Scientist: The target is an anti-sigma factor antagonist from Thermomonosporaceae, possibly one domain of it: MDFAIAHHLEGEIAVVEVSGWIEISSAPQLRDTLIGLIDEGHLHLVLDLSPAVFLDSTGLGVLVGLLHRLRSRDGSLAIAGAKGRVYQTFQVSQLTQILTLTDTVEDAIVAVNTGVASTSSPLGERD

The starting design is an 81-residue minibinder: GVEEIRARYAELRAALVELVRRWLQVVIGGEPASEREVERIEERVEEALAELAALEREFRALQLGVDAYAYFLRDFERENQ

The predicted pose of the binder on its target:
């Protein structure tokens, strides 16, 4: 199944839909797309993995690599719809504790809007 | 071989556990750390994930496409019992 990536906006949130295989050959396109959105000023991202078929540790590295960029710009990231093998990849690598995973895009949007999406929330709240 | 890959996989997973624990302590738990220290933890996570991905590709080549996560997940669950 071919890798494909697209996004749309829900208010200020960029919802990025990723389908197919996320691994060494497609990870650069994923990284470049997400960084491009951040550089264009979309600092709150929801990554919809419901159409994704496969995700390996290379793909996880892309997501972790975004954390400092988002944090430095007071942004956030939530991951929606990871299931089956894709979810197991997060689980085995212990990244469910670092990344905010939700069942649905709607729940991820709520997490980003309420500041409970991990990766960017702990340093942005003072008061 | 497979046993060497399994051993290194377990080492990398253990390193990820410790890095995640440290991340939680400083990012969530309020332990003082500079932004550079947090970035360094995340860089080490990325490095471990990159090495893990290389092992996953090597394992898939030896086992005709069998996914390392699916194969080794049973060991992870037994270790948690």
């Amino acid at each position: 199944m071919d890798f494909a990536i697209a996004h749309h906006l829900e208010g200020e949130i960029a919802v990025v839909e990723v389908s197919g295989w996320i691994e060494i050959s497609s990870a650069p396109q994923l990284r470049d797309t997400l960084i491009g959105l951040i550089d264009e000023g979309h600092l709150h991202l929801v990554l919809d993995l419901s159409p994704a078929v496969f995700l390996d540790s290379t793909g996880l590295g892309v997501l972790v690599g975004l954390l400092h960029r988002l944090r430095s710009r007071d942004g956030s990231l939530a991951i929606a719809g990871a299931k089956g093998r894709v979810y197991q990849t997060f689980q085995v690598s212990q990244l469910t504790q670092i990344l905010t995973l939700t069942d649905t895009v709607e729940d991820a949007i709520v997490a980003v809007n309420t500041g409970v999406a991990s990766t960017s929330s702990p340093l942005g709240e003072r008061d | 071989g497979v046993e060497e890959i399994r051993a290194r996989y377990a080492e990398l997973r253990a390193a990820l556990v410790e890095l995640v624990r440290r991340w939680l302590q400083v990012v969530i738990g309020g332990e003082p750390a500079s932004e550079r220290e947090v970035e360094r933890i995340e860089e080490r996570v990325e490095e471990a994930l990159a090495e893990l991905a290389a092992l996953e590709r090597e394992f898939r080549a030896l086992q005709l496409g069998v996914d390392a996560y699916a194969y080794f997940l049973r060991d992870f669950e037994r270790e948690n019992q």

How does it sit?

Colleague: Every structure and binding outcome here is computed, not measured. The binder's second helix sets Leu49 against target Ser57, Leu60, Gly61 and Leu95, while its Glu35 and Glu42 form salt bridges with target Arg71. Its first helix runs along target Val92 to Ile98. On its third, Asp67 pairs with target Arg85, and Tyr69 hydrogen-bonds to target Ser57.

Scientist: With that as the working design, where does p.Arg13Ala/p.Glu42Asp/p.Leu52Lys/p.Ala53Ser land?

Colleague: Far below it in predicted binding, with no reliable placement. Alanine removes the side chain lying against target Val92, and the shorter aspartate may not reach target Arg71. Lysine and serine also add polarity beside target Ser57. No single change can be blamed.

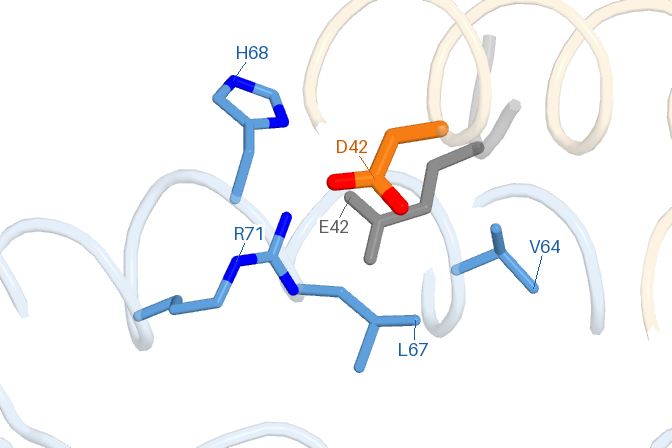
The p.Glu42Asp change is overlaid on the earlier pose near target Leu67 and Arg71, with the old side chain gray, the new one orange and target residues blue. Each close-up shows one of several predicted models, with close polar atoms joined by dashes; only those that persist from model to model count as bonds in the text.

Scientist: Is p.Leu24Phe/p.Ile28Phe/p.Val38Pro/p.Tyr69Asn worse at binding than the working design?

Colleague: Yes, it is predicted to be far worse, and its position is uncertain. Asparagine probably cannot span the gap tyrosine crosses to target Ser57, and proline may distort the second helix. The phenylalanines add bulk near target Gln97 and Pro122.

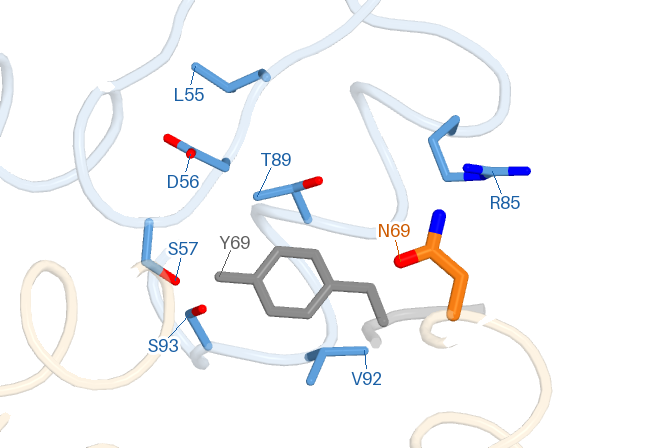
The p.Tyr69Asn change is overlaid on the earlier pose near target Asp56, Ser57 and Thr89.

Scientist: How does p.Ile28Pro/p.Leu49Ile/p.Ala53Pro/p.Tyr69Phe alter recognition of the target?

Colleague: Predicted recognition worsens sharply, leaving no trustworthy arrangement. Phenylalanine lacks the hydroxyl that bonds to target Ser57. Both prolines fall in helices, where they cannot donate a backbone hydrogen bond, so the surface facing target Ser57 and Thr58 may deform.

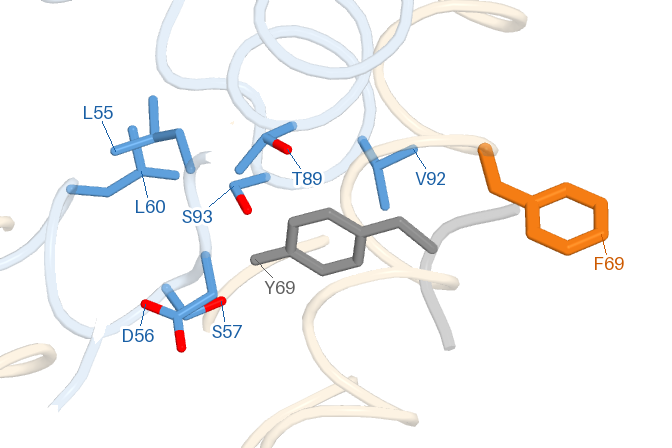
The p.Tyr69Phe change is overlaid on the earlier pose beside target Asp56, Ser57 and Thr89.

Scientist: Would p.Tyr9Leu/p.Val20Gln/p.Glu35Ser/p.Glu42Gln bind better or worse than the working design?

Colleague: Much worse, by prediction. The new contacts are unresolved, but both acidic partners of target Arg71 become neutral. Binder position 20 also turns polar where valine rests against target Gln97 and Ile98.

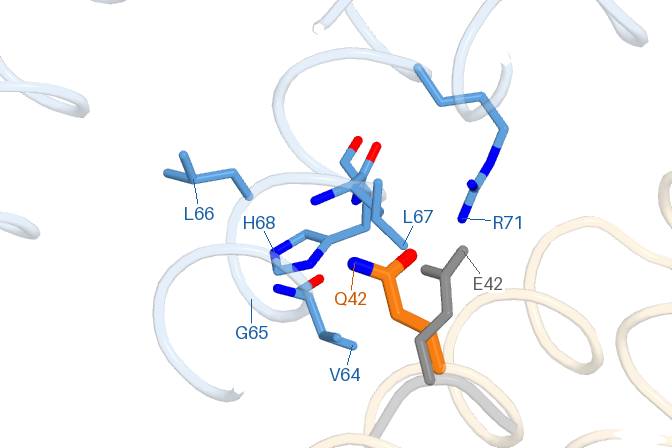
The p.Glu42Gln change is overlaid on the earlier pose near target Leu67, His68 and Arg71.

Scientist: How does p.Glu46Gln/p.Leu49Asn/p.Ala70Gln compare in affinity?

Colleague: Its predicted affinity falls far short, with no settled binding mode. Binder Leu49 ordinarily nestles against target Leu60 and Leu95. Burying a polar amide there is plausibly costly, though the glutamines near target Val64 and Arg85 may contribute.

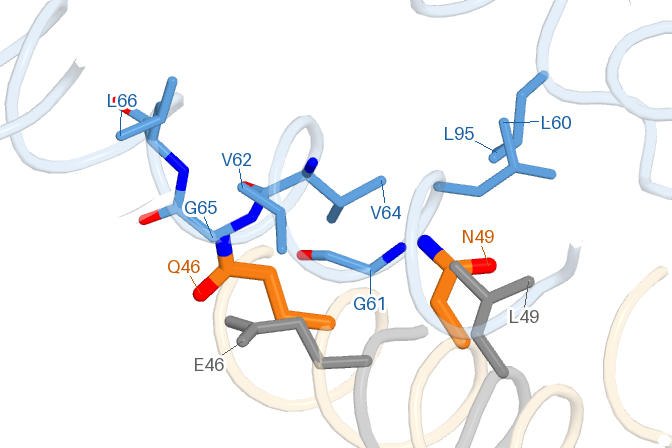
The p.Glu46Gln/p.Leu49Asn changes are overlaid on the earlier pose near target Leu60, Val64 and Leu95.

Scientist: How does binding shift, if at all, with p.Val38Trp/p.Asp67Gln/p.Phe76Ala?

Colleague: Computed binding shifts steeply downward, and the binder cannot be placed with confidence. Glutamine lacks the charge for the salt bridge to target Arg85. Tryptophan may crowd target Arg71, which valine only grazes. Binder Phe76 has no consistent target contact to lose.

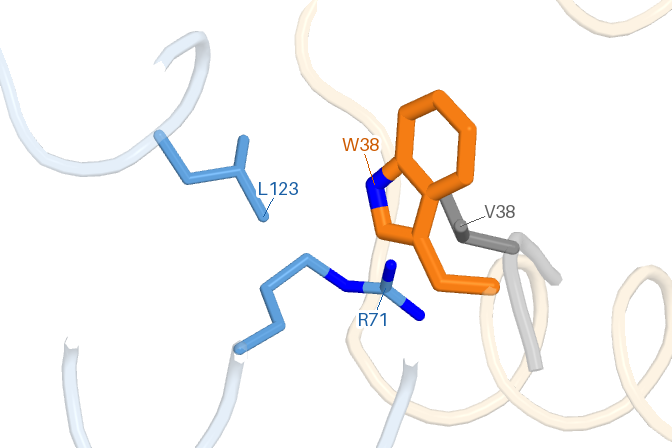
The p.Val38Trp change is overlaid on the earlier pose near target Arg71 and Leu123.

Scientist: Where does p.Val20Thr/p.Glu35Tyr/p.Glu42Tyr/p.Asp67Met land relative to the working design?

Colleague: Far below it in the predictions, without a dependable pose. The acids that pair with target Arg71 and Arg85 all become neutral, so lost charge pairing is a reasonable suspect.

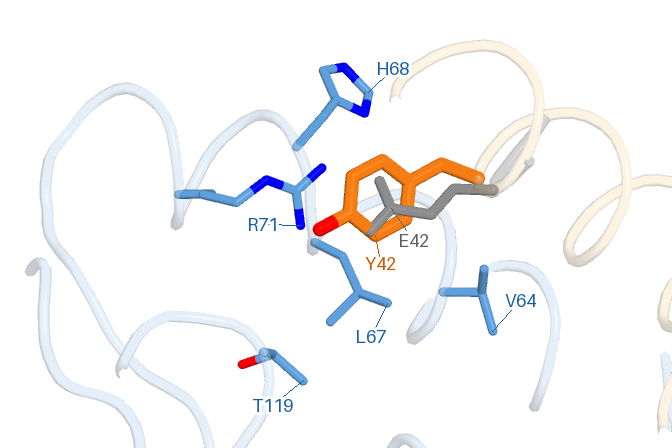
The p.Glu42Tyr change is overlaid on the earlier pose near target Leu67, His68 and Arg71.

Scientist: Is p.Ala53Gln/p.Asp67Trp/p.Phe76Leu worse at binding?

Colleague: Yes, far worse as modelled, and its contacts are uncertain. Tryptophan cannot keep the salt bridge to target Arg85. Glutamine may be too large for the space binder Ala53 occupies against target Ser57 and Thr58.

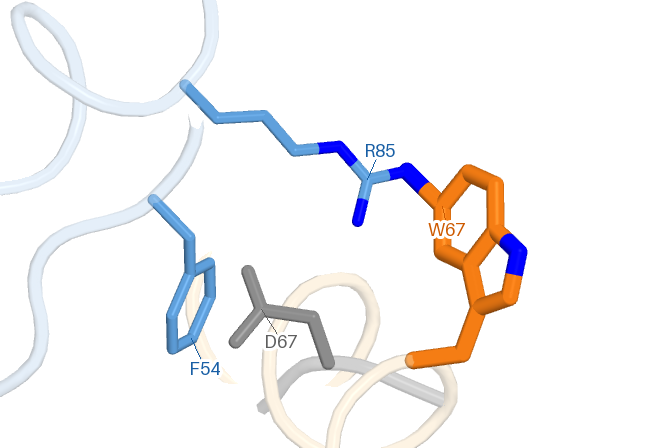
The p.Asp67Trp change is shown with target Phe54 and Arg85.

Scientist: What does p.Tyr9Lys/p.Arg13Ala/p.Leu16Phe/p.Glu35Gln do to recognition?

Colleague: Predicted recognition worsens greatly, and no convincing complex emerges. The first-helix changes reshape the face meeting target Val92 and Ser93, while glutamine removes a charged partner of target Arg71. Either could matter.

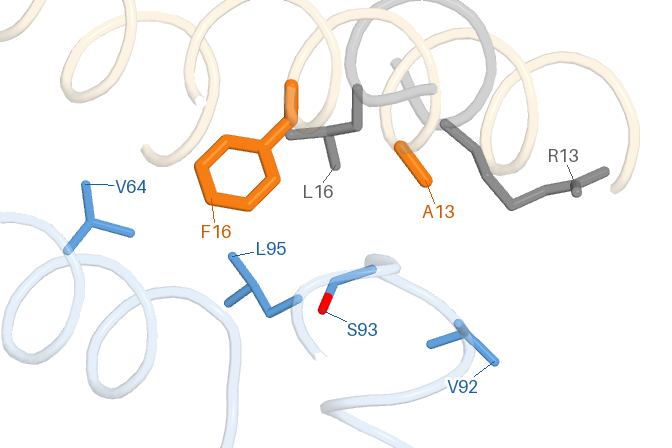
The p.Arg13Ala/p.Leu16Phe changes are shown with target Val92, Ser93 and Leu95.

Scientist: Would p.Glu42Gln/p.Glu46Ala/p.Leu49Ile bind better or worse?

Colleague: It is expected to bind much worse, with its placement unresolved. Glutamine gives up a charge beside target Arg71, and alanine offers less surface to target Val64 and Gly65. Isoleucine stays hydrophobic but branches nearer the backbone, so it may fit leucine's site poorly.

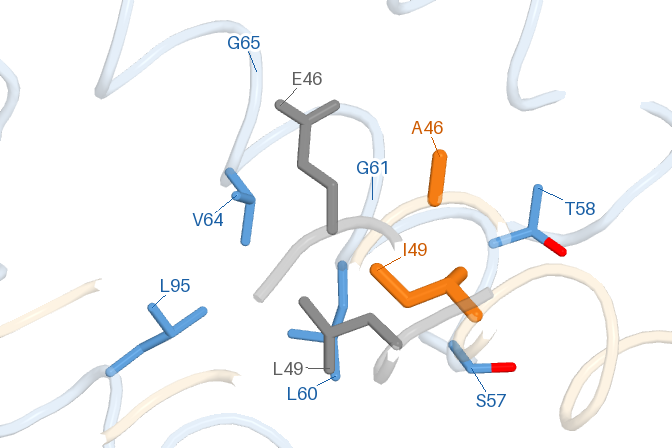
The p.Glu46Ala/p.Leu49Ile changes are shown with target Leu60, Gly61, Val64 and Leu95.

Scientist: How does the affinity of p.Tyr9Leu/p.Glu46Gln/p.Leu49His/p.Ala70Trp compare?

Colleague: It is predicted to fall far short of the working design, with no clear docking position. Histidine brings a polar ring to the site by target Leu60 and Leu95, and tryptophan adds considerable bulk near target Arg85. Both may disturb the fit.

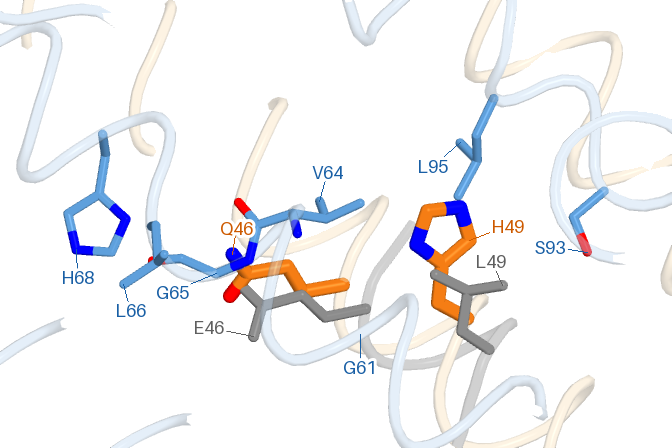
The p.Glu46Gln/p.Leu49His changes are overlaid on the earlier pose near target Gly61, Val64 and Leu95.

Scientist: Does binding shift with p.Glu39Asp/p.Glu46His/p.Phe76Ser?

Colleague: Predicted binding shifts far downward. The shorter binder Asp39 only brushes target His68, and binder His46 meets target Gly61 instead of Val64 and Gly65. Binder position 76 still makes no lasting contact. Elsewhere, binder Val27 reaches target Arg71, but binder Glu35 loses its salt bridge there. Such exchanges suggest a less favorable seating.

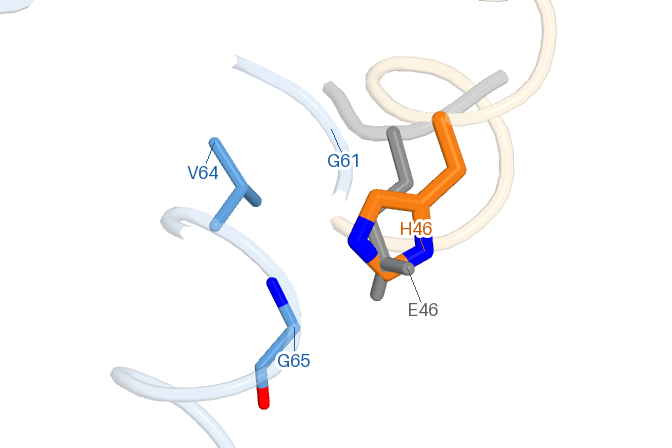
The p.Glu46His change is shown with target Gly61, Val64 and Gly65.

Scientist: Where does p.Tyr9Val/p.Ile28Val/p.Glu42Gln/p.Glu46Ala land?

Colleague: Far below the working design in computed binding. Binder Gln42 hydrogen-bonds to target His68, giving up target Leu67 and the salt bridge with Arg71. The smaller side chains at binder positions 9, 28 and 46 no longer engage the target. Binder Val66 gains packing against target Trp21 and Phe54, apparently too little to compensate.

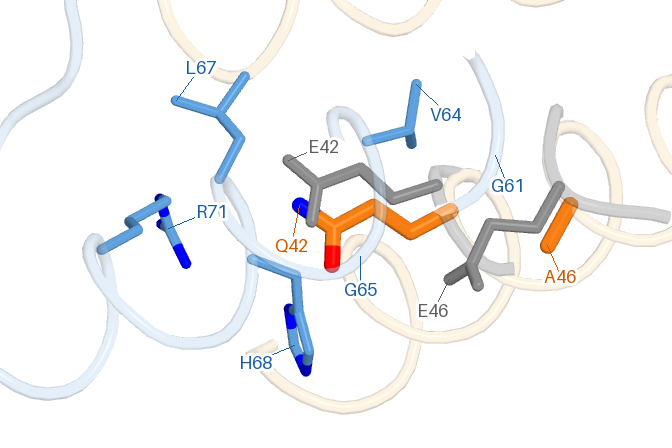
The p.Glu42Gln/p.Glu46Ala changes are shown with target Val64, His68 and Arg71.

Scientist: Is p.Trp23Val/p.Gln25Glu/p.Glu42Gln worse at binding?

Colleague: Yes, the prediction is far worse, with no reliable geometry. Valine probably cannot cover target Ile98 and Thr119 as tryptophan does, and binder position 42 again loses its charge. Binder Gln25 has no regular target partner, so contacts say little about that change.

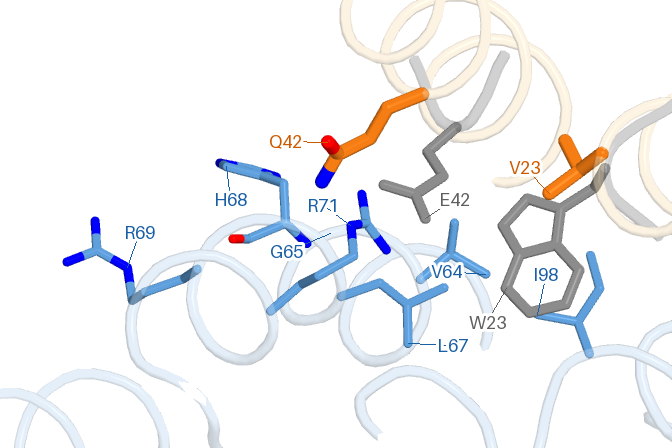
The p.Trp23Val/p.Glu42Gln changes are overlaid on the earlier pose near target Leu67, Arg71 and Ile98.

Scientist: How does p.Leu16Gln/p.Glu46Asp/p.Arg60Asp alter recognition?

Colleague: Modelled recognition worsens severely, and the pose is in doubt. Glutamine replaces a nonpolar contact with target Ser93, and aspartate shortens the side chain lying over target Val64 and Gly65. Reversing the charge at binder position 60, near target Phe54, might also repel target Asp56.

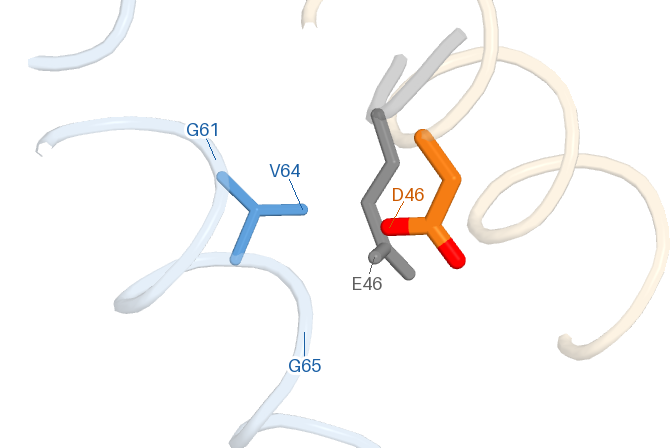
The p.Glu46Asp change is overlaid on the earlier pose near target Gly61, Val64 and Gly65.

Scientist: Would p.Val17Ile/p.Val38Ile/p.Leu52Met/p.Glu77Ile bind better or worse?

Colleague: Better, by prediction, and it becomes the working design. Binder Glu77 has no stable target contact, whereas isoleucine there lies against target Gln88, Gln91 and Val92. Binder Ile17 keeps the contact with target Gln94, while binder Ile38 and Met52 only skim target Arg71 and Ser57, respectively. The added nonpolar packing is a plausible explanation, though no design isolates it.

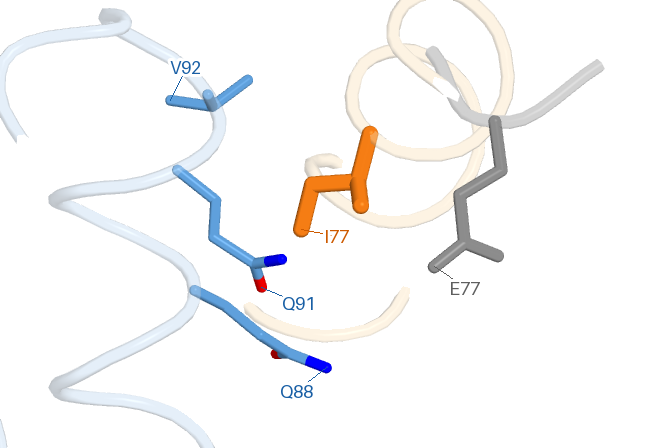
The p.Glu77Ile change is shown near target Gln88, Gln91 and Val92, with the old binder overlaid on the new pose.

Scientist: How does p.Ile28Arg/p.Leu49Tyr/p.Ala70Phe compare in affinity with this new working design?

Colleague: Its predicted affinity falls short, so these changes are dropped. Binder Tyr49 leaves target Ser57 but adds Gly61, Val64 and a hydrogen bond to the Ser93 backbone. Binder Arg28 bonds to the backbone of target Ile98, and binder Phe70 adds target Phe54. Binder Arg13, however, loses target Val92. The contacts do not readily explain the decline; perhaps the larger side chains strain the fit.

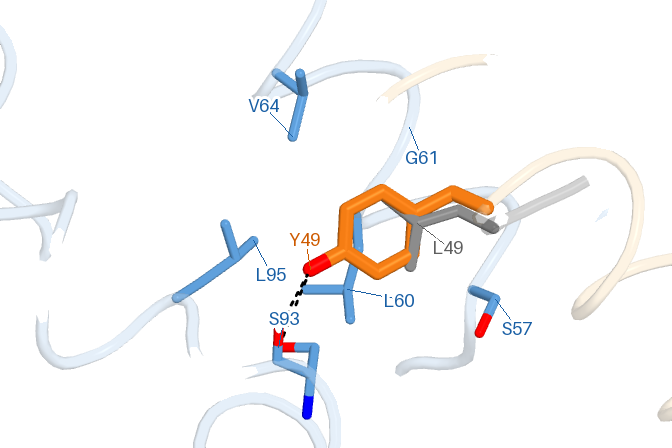
The p.Leu49Tyr change is shown with target Leu60, Val64, Ser93 and Leu95.

Scientist: How does binding shift, if at all, with p.Ser34Thr/p.Val45Met/p.Ala53Gly?

Colleague: Predicted binding shifts upward, and these changes are kept. The longer, flexible binder Met45 retains valine's contact with target Val64 and also reaches Ile98. Binder Gly53 touches target Ser57 and Thr58 more lightly than alanine, while binder Thr34, in a loop, stays off the interface. Binder Leu49 gains target Val64, and binder Arg57 hydrogen-bonds to target Thr58. Together, the changes may let the helix settle more snugly.

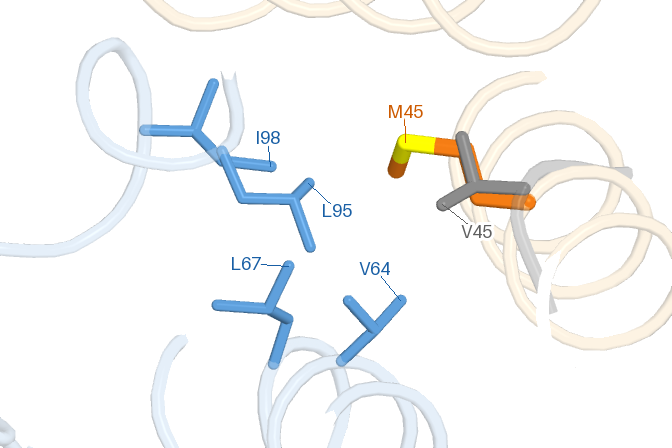
The p.Val45Met change is shown with target Val64, Leu67, Leu95 and Ile98.

Scientist: Which design is best overall?

Colleague: The one combining p.Val17Ile/p.Val38Ile/p.Leu52Met/p.Glu77Ile with p.Ser34Thr/p.Val45Met/p.Ala53Gly. It is predicted to bind far better than the start, with a confidently modelled interface.

Its sequence is: GVEEIRARYAELRAALIELVRRWLQVVIGGEPATEREIERIEERMEEALAEMGALEREFRALQLGVDAYAYFLRDFIRENQ

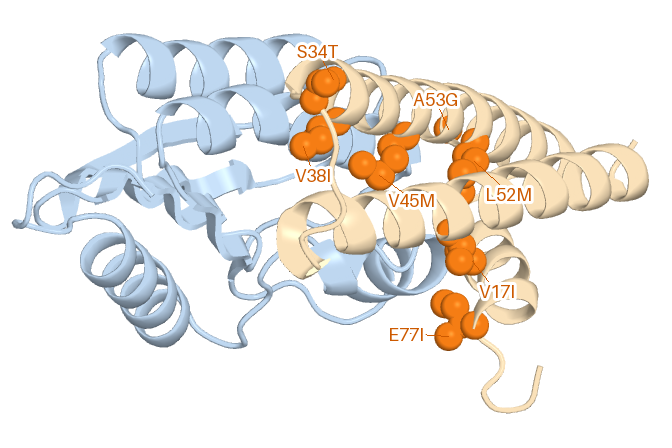
The whole final complex shows the target in pale blue and the binder in pale orange, with side chains that differ from the start as orange spheres.

Scientist: What does this target want from a binder?

Colleague: The predictions favor a well-fitted hydrophobic center: binder Leu49 against target Leu60, Val64 and Leu95, with binder Met45 and Trp23 reaching target Ile98. They also favor nonpolar packing from binder Leu16 and Ile77 around target Val92 and Ser93, and a very small residue at binder position 53.

Around that center, they favor complementary polar groups. Binder Glu35 and Glu42 pair with target Arg71, binder Asp67 with target Arg85, and binder Arg60 with target Asp56. Glutamates at binder positions 39, 46 and 56 hydrogen-bond to target His68, the Gly65 backbone and Ser57, respectively. The ring of binder Tyr69 ends up against target Phe54.

The predictions disfavor designs that neutralize or shorten the acids facing the target's arginines, put proline in the helices, or replace binder Glu46 or Leu49, even conservatively. Because the changes always come in groups, each preference for a single position remains an inference.